Student: The target is the DUF2622 domain-containing protein from Xenorhabdus.
Target sequence: MASYLIRVELYGTGSDGYEKLHKRMTANQFSQSIRFPNGKWHRLPSGTYIGSSSMESIELAEKIRSMATPFSNKDPSIFVCTYSNWSASLYPEKQHTESGSGE
Starting binder sequence: MSKKAKELMKKLNKGYKGAEYKLIISELKEMMEKAKKKNGRVTQKDVDAIREYLAEKAIENVKSEGKRHEFLTLIFQVADAAANQ

Here is the predicted structure of the unmutated complex.
């Protein structure tokens, strides 16, 4: 089990293609946000995801390519690497005040 | 449910009490129960369907991506544990 950074670039698509990719990535436990040491989540750059996997990097890259290909007009660009140490300058997630109680 | 799935479900209910979470937890339980009635057990195809459906519902109902990611990690662990009994 390793921590992976995944960067995907889609070609010839608008925000719709990236929205569809986001749903697929979410279903596979990849996130566009990363948790800072202070506990707050910050948004990764466009098309950038993090997650954990027991797959080797070459296998994971092929899986991501297969998931992304339908949303790109030509072969998408895929980069996958493990990480253990990181530093970032990122915007925090937008705060939401919605209650789970449905008030 | 297996012992592991019950422990994970207890953790899920303790940590996620908001209505947006409870809705998705309820749907998880219903989908697993229907799978067991139909197939005798929760199959990997059932888990795949659960992942796709509940990811979409979580995107719609849990606006924070970070909270959504933490929540779905537990949701999917419950489904996986149910499929492995």
């Amino acid at each position: 089990m390793a921590s992976y950074l995944i960067r995907v670039e889609l070609y010839g698509t608008g925000s719709d293609g990236y929205e569809k990719l986001h749903k697929r990535m979410t279903a596979n436990q990849f996130s566009q946000s990363i948790r800072f040491p202070n506990g707050k989540w910050h948004r990764l750059p466009s098309g950038t995801y993090i997650g954990s996997s027991s797959m080797e990097s070459i296998e994971l890259a092929e899986k991501i390519r297969s998931m992304a290909t339908p949303f790109s007009n030509k072969d998408p660009s895929i980069f996958v690497c493990t990480y253990s140490n990181w530093s970032a300058s990122l915007y925090p997630e937008k705060q939401h005040t919605e209650s789970g109680s449905g008030e | 449910m297996s012992k592991k799935a019950k422990e994970l479900m207890k953790k899920l209910n303790k940590g996620y009490k908001g209505a947006e979470y409870k809705l998705i937890i309820s749907e998880l339980k219903e989908m697993m129960e229907k799978a067991k009635k139909k197939n005798g057990r929760v199959t990997q195809k059932d888990v795949d369907a659960i992942r796709e459906y509940l990811a979409e519902k979580a995107i719609e109902n849990v606006k924070s991506e970070g909270k959504r990611h933490e929540f779905l990690t537990l949701i999917f662990q419950v489904a996986d544990a149910a499929a492995n009994q």
Everything said here about structure or binding is computed; none of it has been measured. The first mutant is R51Q/E52P/E65Q/E70D, with two substitutions in helix 3 and two in helix 4. How does it compare with the start?

Tutor: A large predicted loss, so the start remains the running best. There, Arg51 hydrogen-bonds to the target's Gln29 and to the backbone of its Ala27, while Glu52 only grazes Arg24 and Ala27. Glu65 pairs with the target's Arg43, despite lying near the like-charged Glu93, and Glu70 pairs with Arg35. The mutant has no dependable predicted placement on the target. Proline inside a helix is a plausible contributor, but the four substitutions can't be separated.

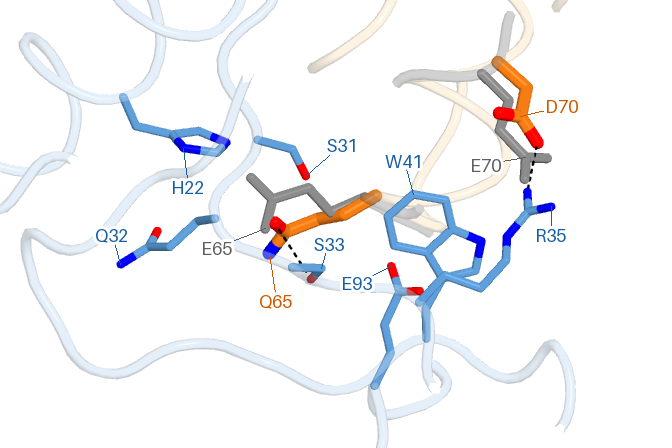
Close-up of E65Q and E70D, old side chains gray and new ones orange, with the target's Ser33, Arg35, Trp41 and Glu93 among the residues in blue. Only one of the repeated predictions is pictured each time, with dashes for its possible hydrogen bonds; the text counts only contacts that most of the models share.

Student: Next, A55D/I59V, both in helix 3. Ala55 touches the target's Thr26 and Ala27, and Ile59 touches Lys23 and Thr26. What happens?

Tutor: The pair is predicted to be strongly damaging, and the start is kept. No reliable pose emerges, so the new contacts can't be read. Asp55 would bring a larger, charged side chain to a spot where a small, nonpolar one sat, which may be the trouble. Val59 is a milder change, though its share is unknown.

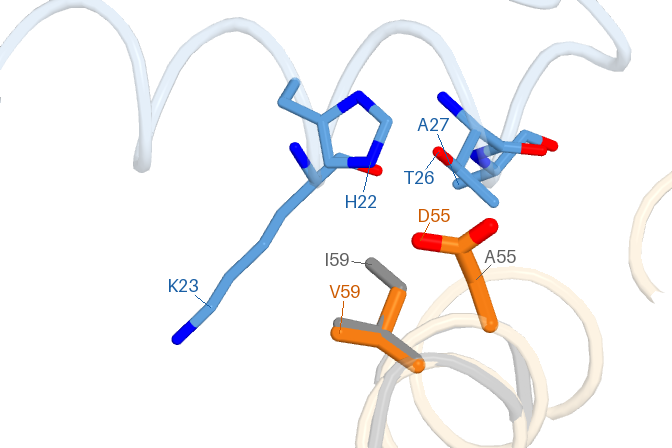
Close-up of A55D and I59V, with the mutant laid onto the earlier design's pose, near the target's Lys23, Thr26 and Ala27.

Student: What about L23A/E27L in helix 2? Neither residue has a lasting contact with the target.

Tutor: Predicted binding is essentially unchanged, and the start stays the running best. Ala23 and Leu27 remain clear of the target too. Arg51 gains a contact with the target's Ala27, but that brings no predicted advantage. A neutral result is unsurprising for positions away from the interface.

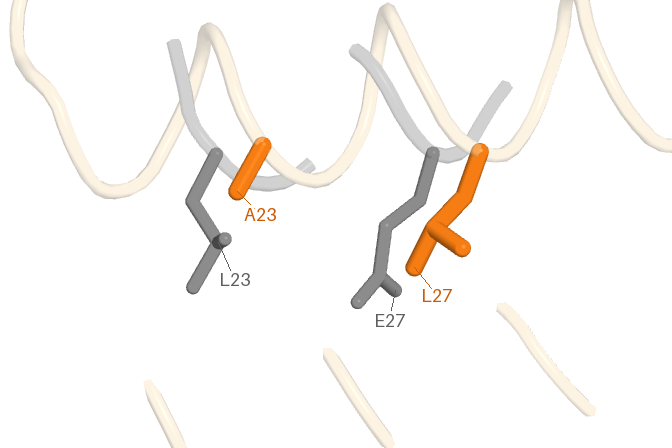
Close-up of L23A and E27L in helix 2, with no target residue near enough to be drawn.

Student: Now G18I/R51L/E56M/S64R. Gly18 is in a loop away from the target, Arg51 and Glu56 are in helix 3, and Ser64 is in the loop before helix 4.

Tutor: Predicted affinity is much lower, and the mutant is dropped. In the running best, Glu56 forms a salt bridge with the target's Lys23, Arg51 holds Ala27 and Gln29, and Ser64 hydrogen-bonds to Glu93. The mutant's pose is too uncertain to show what replaces them. Leu51 and Met56 both lack charge, so losing those polar links probably hurts, but the result belongs to the whole set.

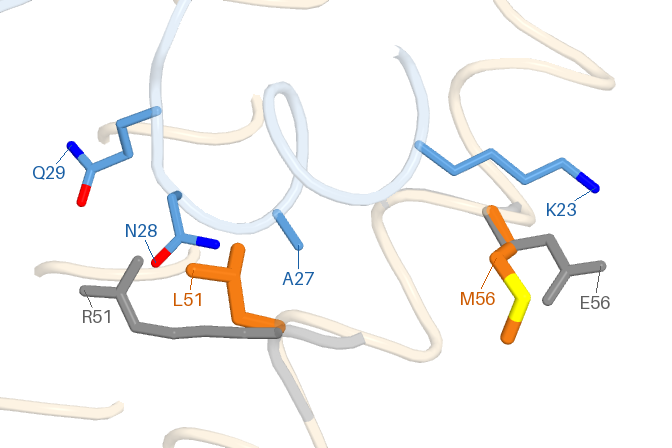
Close-up of R51L and E56M, with the mutant laid onto the earlier design's pose, near the target's Lys23, Ala27 and Gln29.

Student: Would gentler changes at 51 and 64 help? The mutant is R51K/E52Q/S64A/E65K.

Tutor: It is expected to reduce affinity greatly, so the start carries on. Lys51 keeps Arg51's positive charge, yet the mutant still finds no trustworthy pose. The most suspicious change is in helix 4: Lys65 would set a positive charge where Glu65 had paired with the target's Arg43, inviting repulsion. Ala64 also removes the hydroxyl of Ser64, and Gln52 replaces a residue with only slight contact.

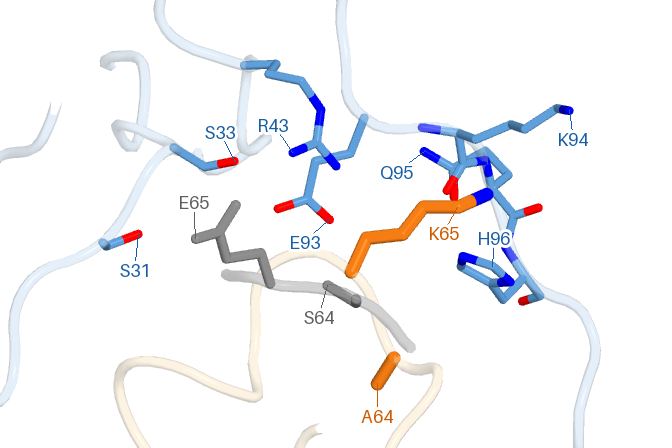
Close-up of S64A and E65K, with the mutant laid onto the earlier design's pose, near the target's Ser33, Arg43 and Glu93.

Student: And G18N/A19R/A55L/E56Y? Gly18 is in the loop before helix 2 and Ala19 begins that helix, touching the target's Gly100 only lightly. The other two are in helix 3.

Tutor: Another large predicted loss; nothing is carried forward. Ala55 sits against the target's Thr26 and Ala27, and Glu56 pairs with Lys23. Leu55 is nonpolar like alanine but bulkier, so crowding is a reasonable suspicion. Tyr56 gives up the negative charge facing Lys23. With no settled pose, neither effect can be confirmed.

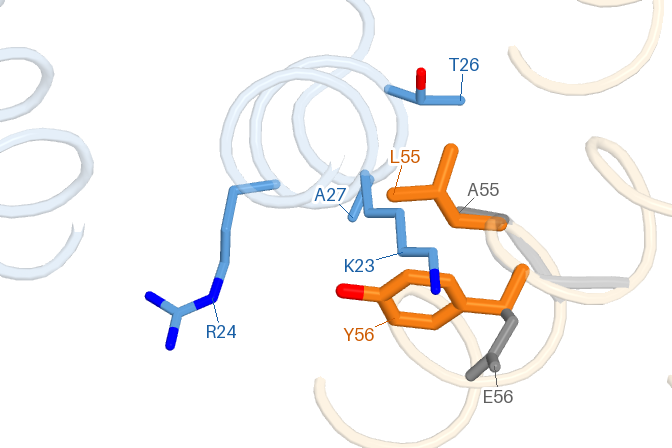
Close-up of A55L and E56Y, with the mutant laid onto the earlier design's pose, near the target's Lys23, Thr26 and Ala27.

Student: Consider N61S/S64A/H69Y/L72G. Asn61 ends helix 3 with a faint contact to the target's Glu98; Leu72, in helix 4, has a faint one to Thr26.

Tutor: Predicted binding is sharply reduced, and the start is retained. The stronger contacts at stake are Ser64's hydrogen bond to the target's Glu93 and those of His69, in helix 4, with Gln29 and Ser31. The mutant's placement is unresolved. Glycine makes a helix more flexible, so Gly72 could contribute, but no single substitution is isolated.

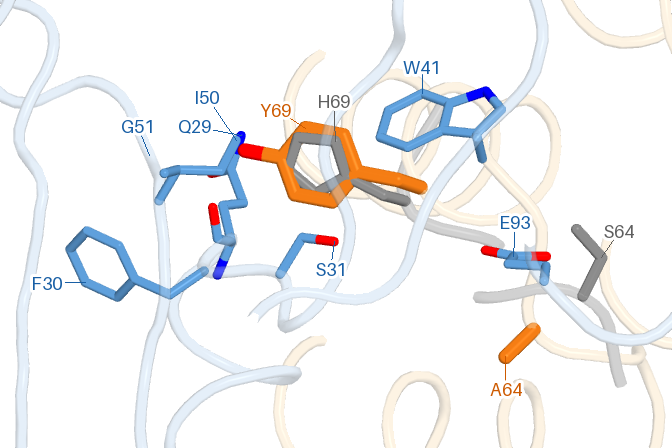
Close-up of S64A and H69Y, with the mutant laid onto the earlier design's pose, near the target's Gln29, Ser31, Trp41 and Glu93.

Student: A smaller set: S64P/R68K. Arg68, in helix 4, hydrogen-bonds to the target's His22.

Tutor: Even this pair is predicted to be severely damaging, leaving the start in place. Lys68 preserves the positive charge, whereas Pro64 has no hydroxyl with which to replace Ser64's hydrogen bond to the target's Glu93. That loss may matter, but the prediction yields no firm pose and doesn't divide the blame.

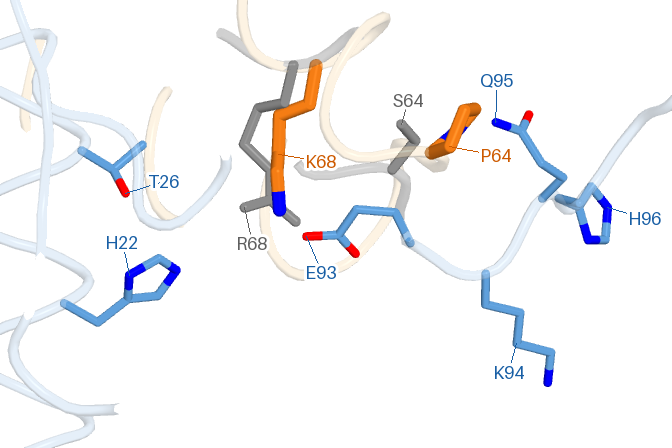
Close-up of S64P and R68K, near the target's His22, Glu93 and His96.

Student: Then N13L/E52L/K63P/E65D. Asn13 is in helix 1, off the interface, and Lys63 is in the loop after helix 3, against the target's His96.

Tutor: A predicted gain, and this mutant becomes the running best. Leu52 now rests on the target's Arg24, while Pro63 gives up the His96 contact. Asp65 keeps the salt bridge with Arg43, a hydrogen bond to Ser33 and its own backbone's bond to Glu93, but drops the contacts with Gln32. Nearby, Arg51 adds contact with Ala27, Glu56 with Lys23 and Ile59 with His22. The fuller helix 3 contact may explain the gain; Leu13 still touches nothing on the target, and the four aren't tested separately.

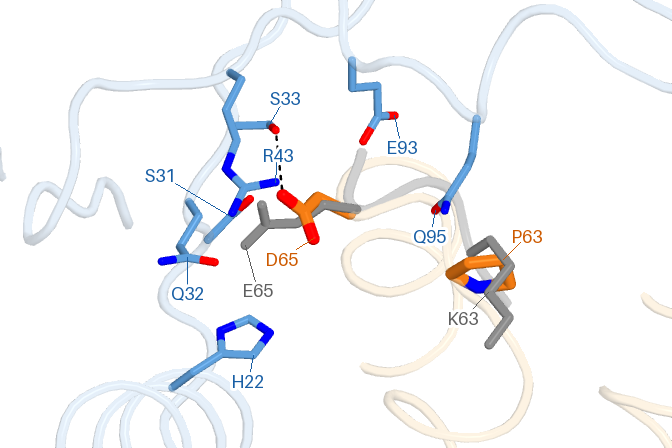
Close-up of K63P and E65D, near the target's Ser33, Arg43 and Glu93.

Student: From that new design, what does A55T/E56Y/G66H/K67E do? Gly66 and Lys67 are in helix 4; Lys67 has only a glancing contact with the target's Glu98.

Tutor: It carries a large predicted loss, so the running best is unchanged. Glu56 both touches and pairs with the target's Lys23, and uncharged Tyr56 can't maintain that salt bridge. Thr55 is larger and more polar than the alanine beside Thr26 and Ala27, and His66 adds bulk where Gly66's backbone bonds to Glu93. No clear pose survives, so these remain suspicions.

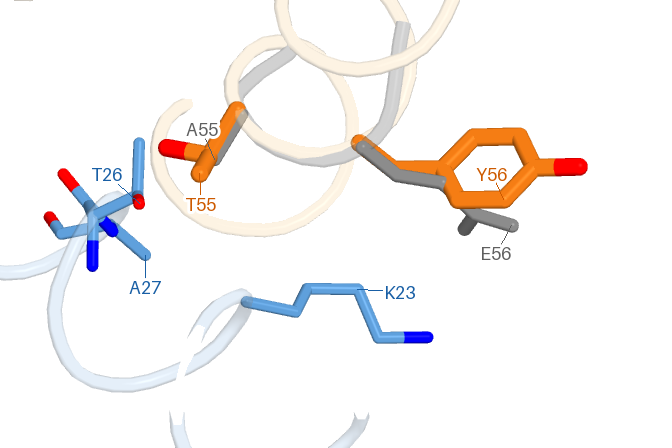
Close-up of A55T and E56Y, with the mutant laid onto the earlier design's pose, near the target's Lys23, Thr26 and Ala27.

Student: Does restoring glutamate at 65 matter? The mutant is E7L/K14A/D65E/L74Q. Glu7 and Lys14 in helix 1, and Leu74 in helix 4, have no lasting target contact.

Tutor: Predicted affinity is lower, a plain loss rather than a large one, and Asp65 stays. Glu65 makes more hydrogen bonds, reaching the target's Ser31, Gln32 and Ser33, but loses the salt bridge with Arg43. Arg68 also loses His22, and Glu70 its contact with Trp41. The added bonds apparently don't compensate, though three other substitutions came along.

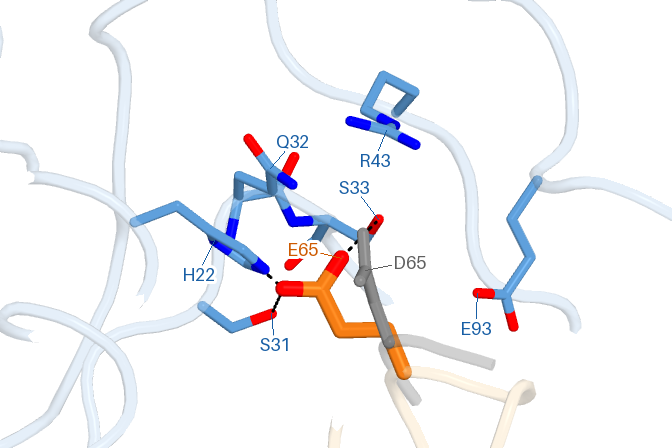
Close-up of D65E, near the target's Ser31, Gln32, Ser33 and Arg43.

Student: Another mutant with that substitution is R41K/P63D/D65E/G66K. Arg41 is in a loop away from the target.

Tutor: This one is predicted to be highly damaging, and the running best holds. Glu65 again loses the target's Arg43, and its backbone bond to Glu93 goes too. Lys66 leans on Trp41 but loses Gly66's backbone bond to Glu93. Asp63 only grazes His96. Arg51's bond to Gln29, Ser64's to Glu93 and Arg68's to His22 also vanish; a new one from Thr73 to Gln29 seems insufficient repayment.

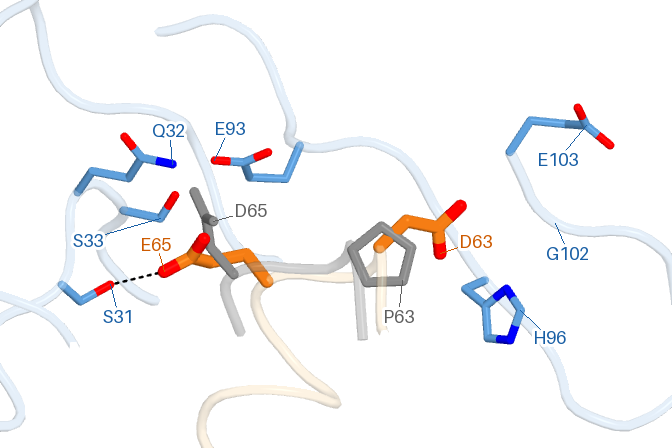
Close-up of P63D and D65E, near the target's Ser31, Ser33, Glu93 and His96.

Student: How about just two substitutions, R51Y/G66I, in helices 3 and 4?

Tutor: Predicted binding is much reduced, and neither is kept. Arg51 holds the target's Ala27 and Gln29, while Gly66 bonds to Glu93 through its backbone. Tyr51 loses the positive charge, and Ile66 adds a bulky side chain where there was none. Either could upset the fit, but the mutant has no well-defined pose to decide between them.

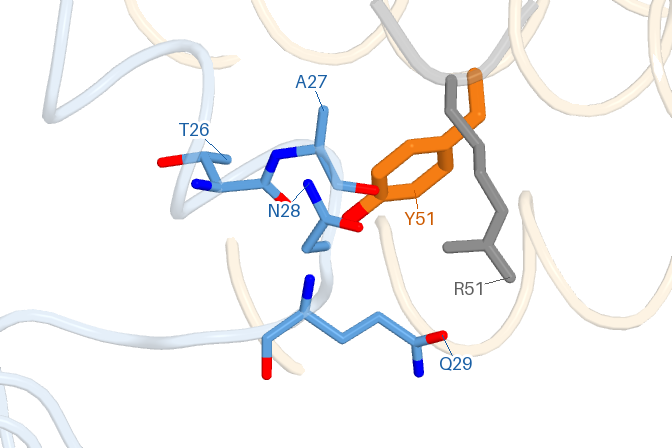
Close-up of R51Y, with the mutant laid onto the earlier design's pose, near the target's Ala27 and Gln29.

Student: Now E27L/E33G, both in helix 2 and both clear of the target.

Tutor: The pair is predicted to be advantageous and becomes the running best. Leu27 and Gly33 still make no lasting target contact, so the interface doesn't explain the gain. E27L was neutral alongside L23A in the starting background, which warns against crediting it alone here.

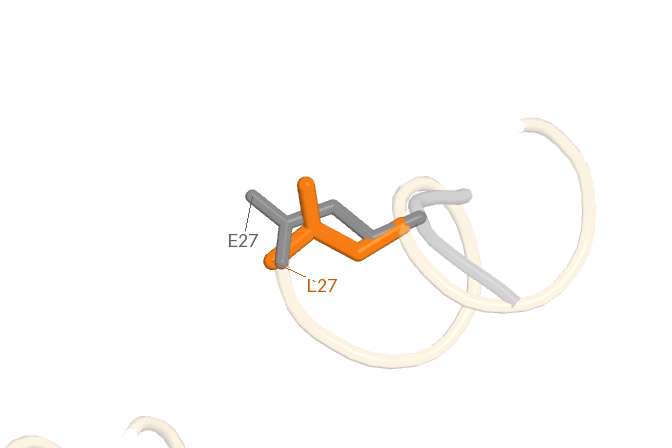
Close-up of E27L in helix 2, with no target residue near enough to be drawn.

Student: What do larger aromatics do? The mutant is R51L/K67D/H69F/F76W. Only Arg51 is in helix 3; the rest are in helix 4, where Phe76 meets the target's Ala27 and Gln29.

Tutor: It is expected to reduce affinity greatly, so the running best stands. Phe69 keeps His69's contacts with the target's Gln29, Ser31 and Trp41 and adds Phe30, yet Trp76 loses Ala27. Leu51 retains only slight contact with Ala27 and Gln29, without Arg51's hydrogen bonds, a likely weakness. Asp67 just grazes Trp41. Asp65 gains a bond to His22 but loses some contact with Ser33.

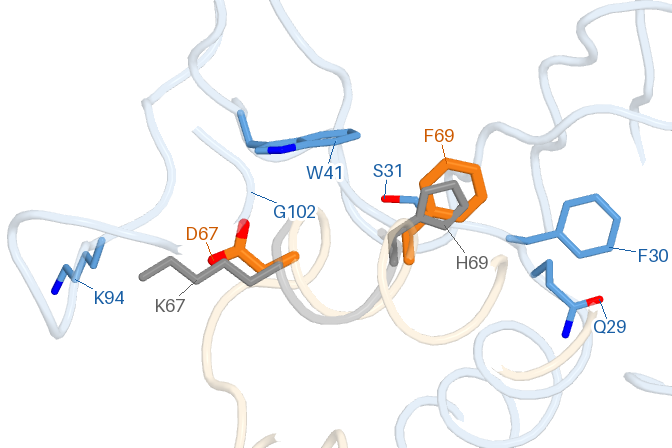
Close-up of K67D and H69F, near the target's Gln29, Phe30, Ser31 and Trp41.

Student: And E56L/E70L/L72F/F76N?

Tutor: A large predicted loss again, with nothing carried forward. Glu56 pairs with the target's Lys23, and Glu70 pairs with Arg35 while also bonding to Trp41. Leucine at both positions removes two negative charges facing positive partners, a probable cost. Asn76 also replaces a large aromatic with a small polar group, while Phe72 enlarges a side chain that only skims Thr26. The pose is unresolved, so their shares are unknown.

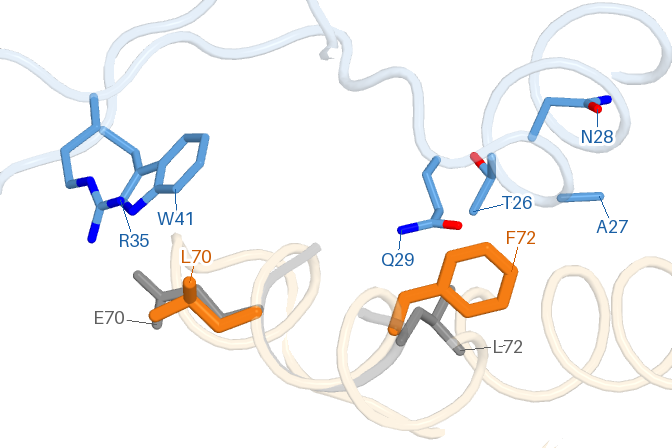
Close-up of E70L and L72F, with the mutant laid onto the earlier design's pose, near the target's Thr26, Arg35 and Trp41.

Student: Last question on mutants: R51H/S64P/K67F/R68A?

Tutor: Predicted affinity is far lower, and the running best is untouched. The substitutions put at risk Arg51's bonds to the target's Ala27 and Gln29, Ser64's to Glu93 and Arg68's to His22. Ala68 can't make a side-chain hydrogen bond, which may contribute. Lys67 had no lasting contact, so Phe67's effect is unclear, and no reliable pose helps.

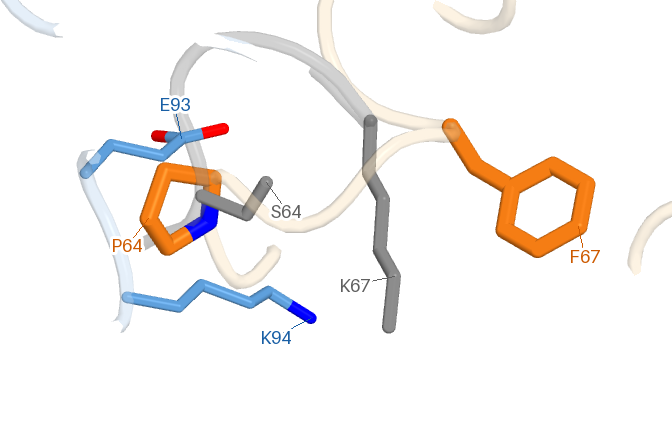
Close-up of S64P and K67F, with the mutant laid onto the earlier design's pose, near the target's Glu93 and Lys94.

Student: Which design is best overall, then?

Tutor: The one carrying N13L/E52L/K63P/E65D plus E27L/E33G, with a large predicted gain over the start.
Final binder sequence: MSKKAKELMKKLLKGYKGAEYKLIISLLKEMMGKAKKKNGRVTQKDVDAIRLYLAEKAIENVPSDGKRHEFLTLIFQVADAAANQ

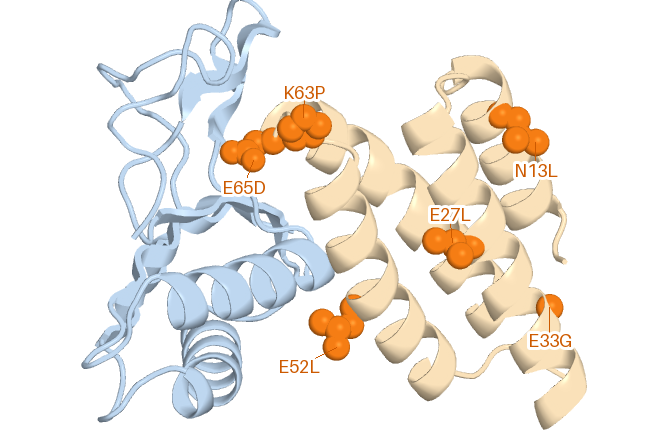
The whole final complex, target pale blue and binder pale orange, with side chains that differ from the start shown as orange spheres.

Student: What does this target want from a binder?

Tutor: The predictions favor a helix 3 with Arg51 for the target's Ala27 and Gln29, small Ala55 beside Thr26 and Ala27, and negative Glu56 facing Lys23. Leu52 suits the patch by Arg24, and Ile59 adds nonpolar contact. Every mutant changing 51, 55 or 56 has a large predicted loss, even with lysine at 51, though always in company.

Around helix 4, they favor a hydroxyl at Ser64, a short acid at Asp65 for Arg43, and Gly66 without a side chain, its backbone bonding to Glu93. Arg68 serves His22, His69 and Phe76 cover the Gln29 area, and Glu70 answers Arg35. Avoid positive charge at 65, bulk at 55 or 66, and loss of negative charge at 56 or 70. Contact at 63 seems dispensable, and the benefit from helix 2 remains unexplained. Since substitutions came in groups, these are leanings, not proven rules for single residues.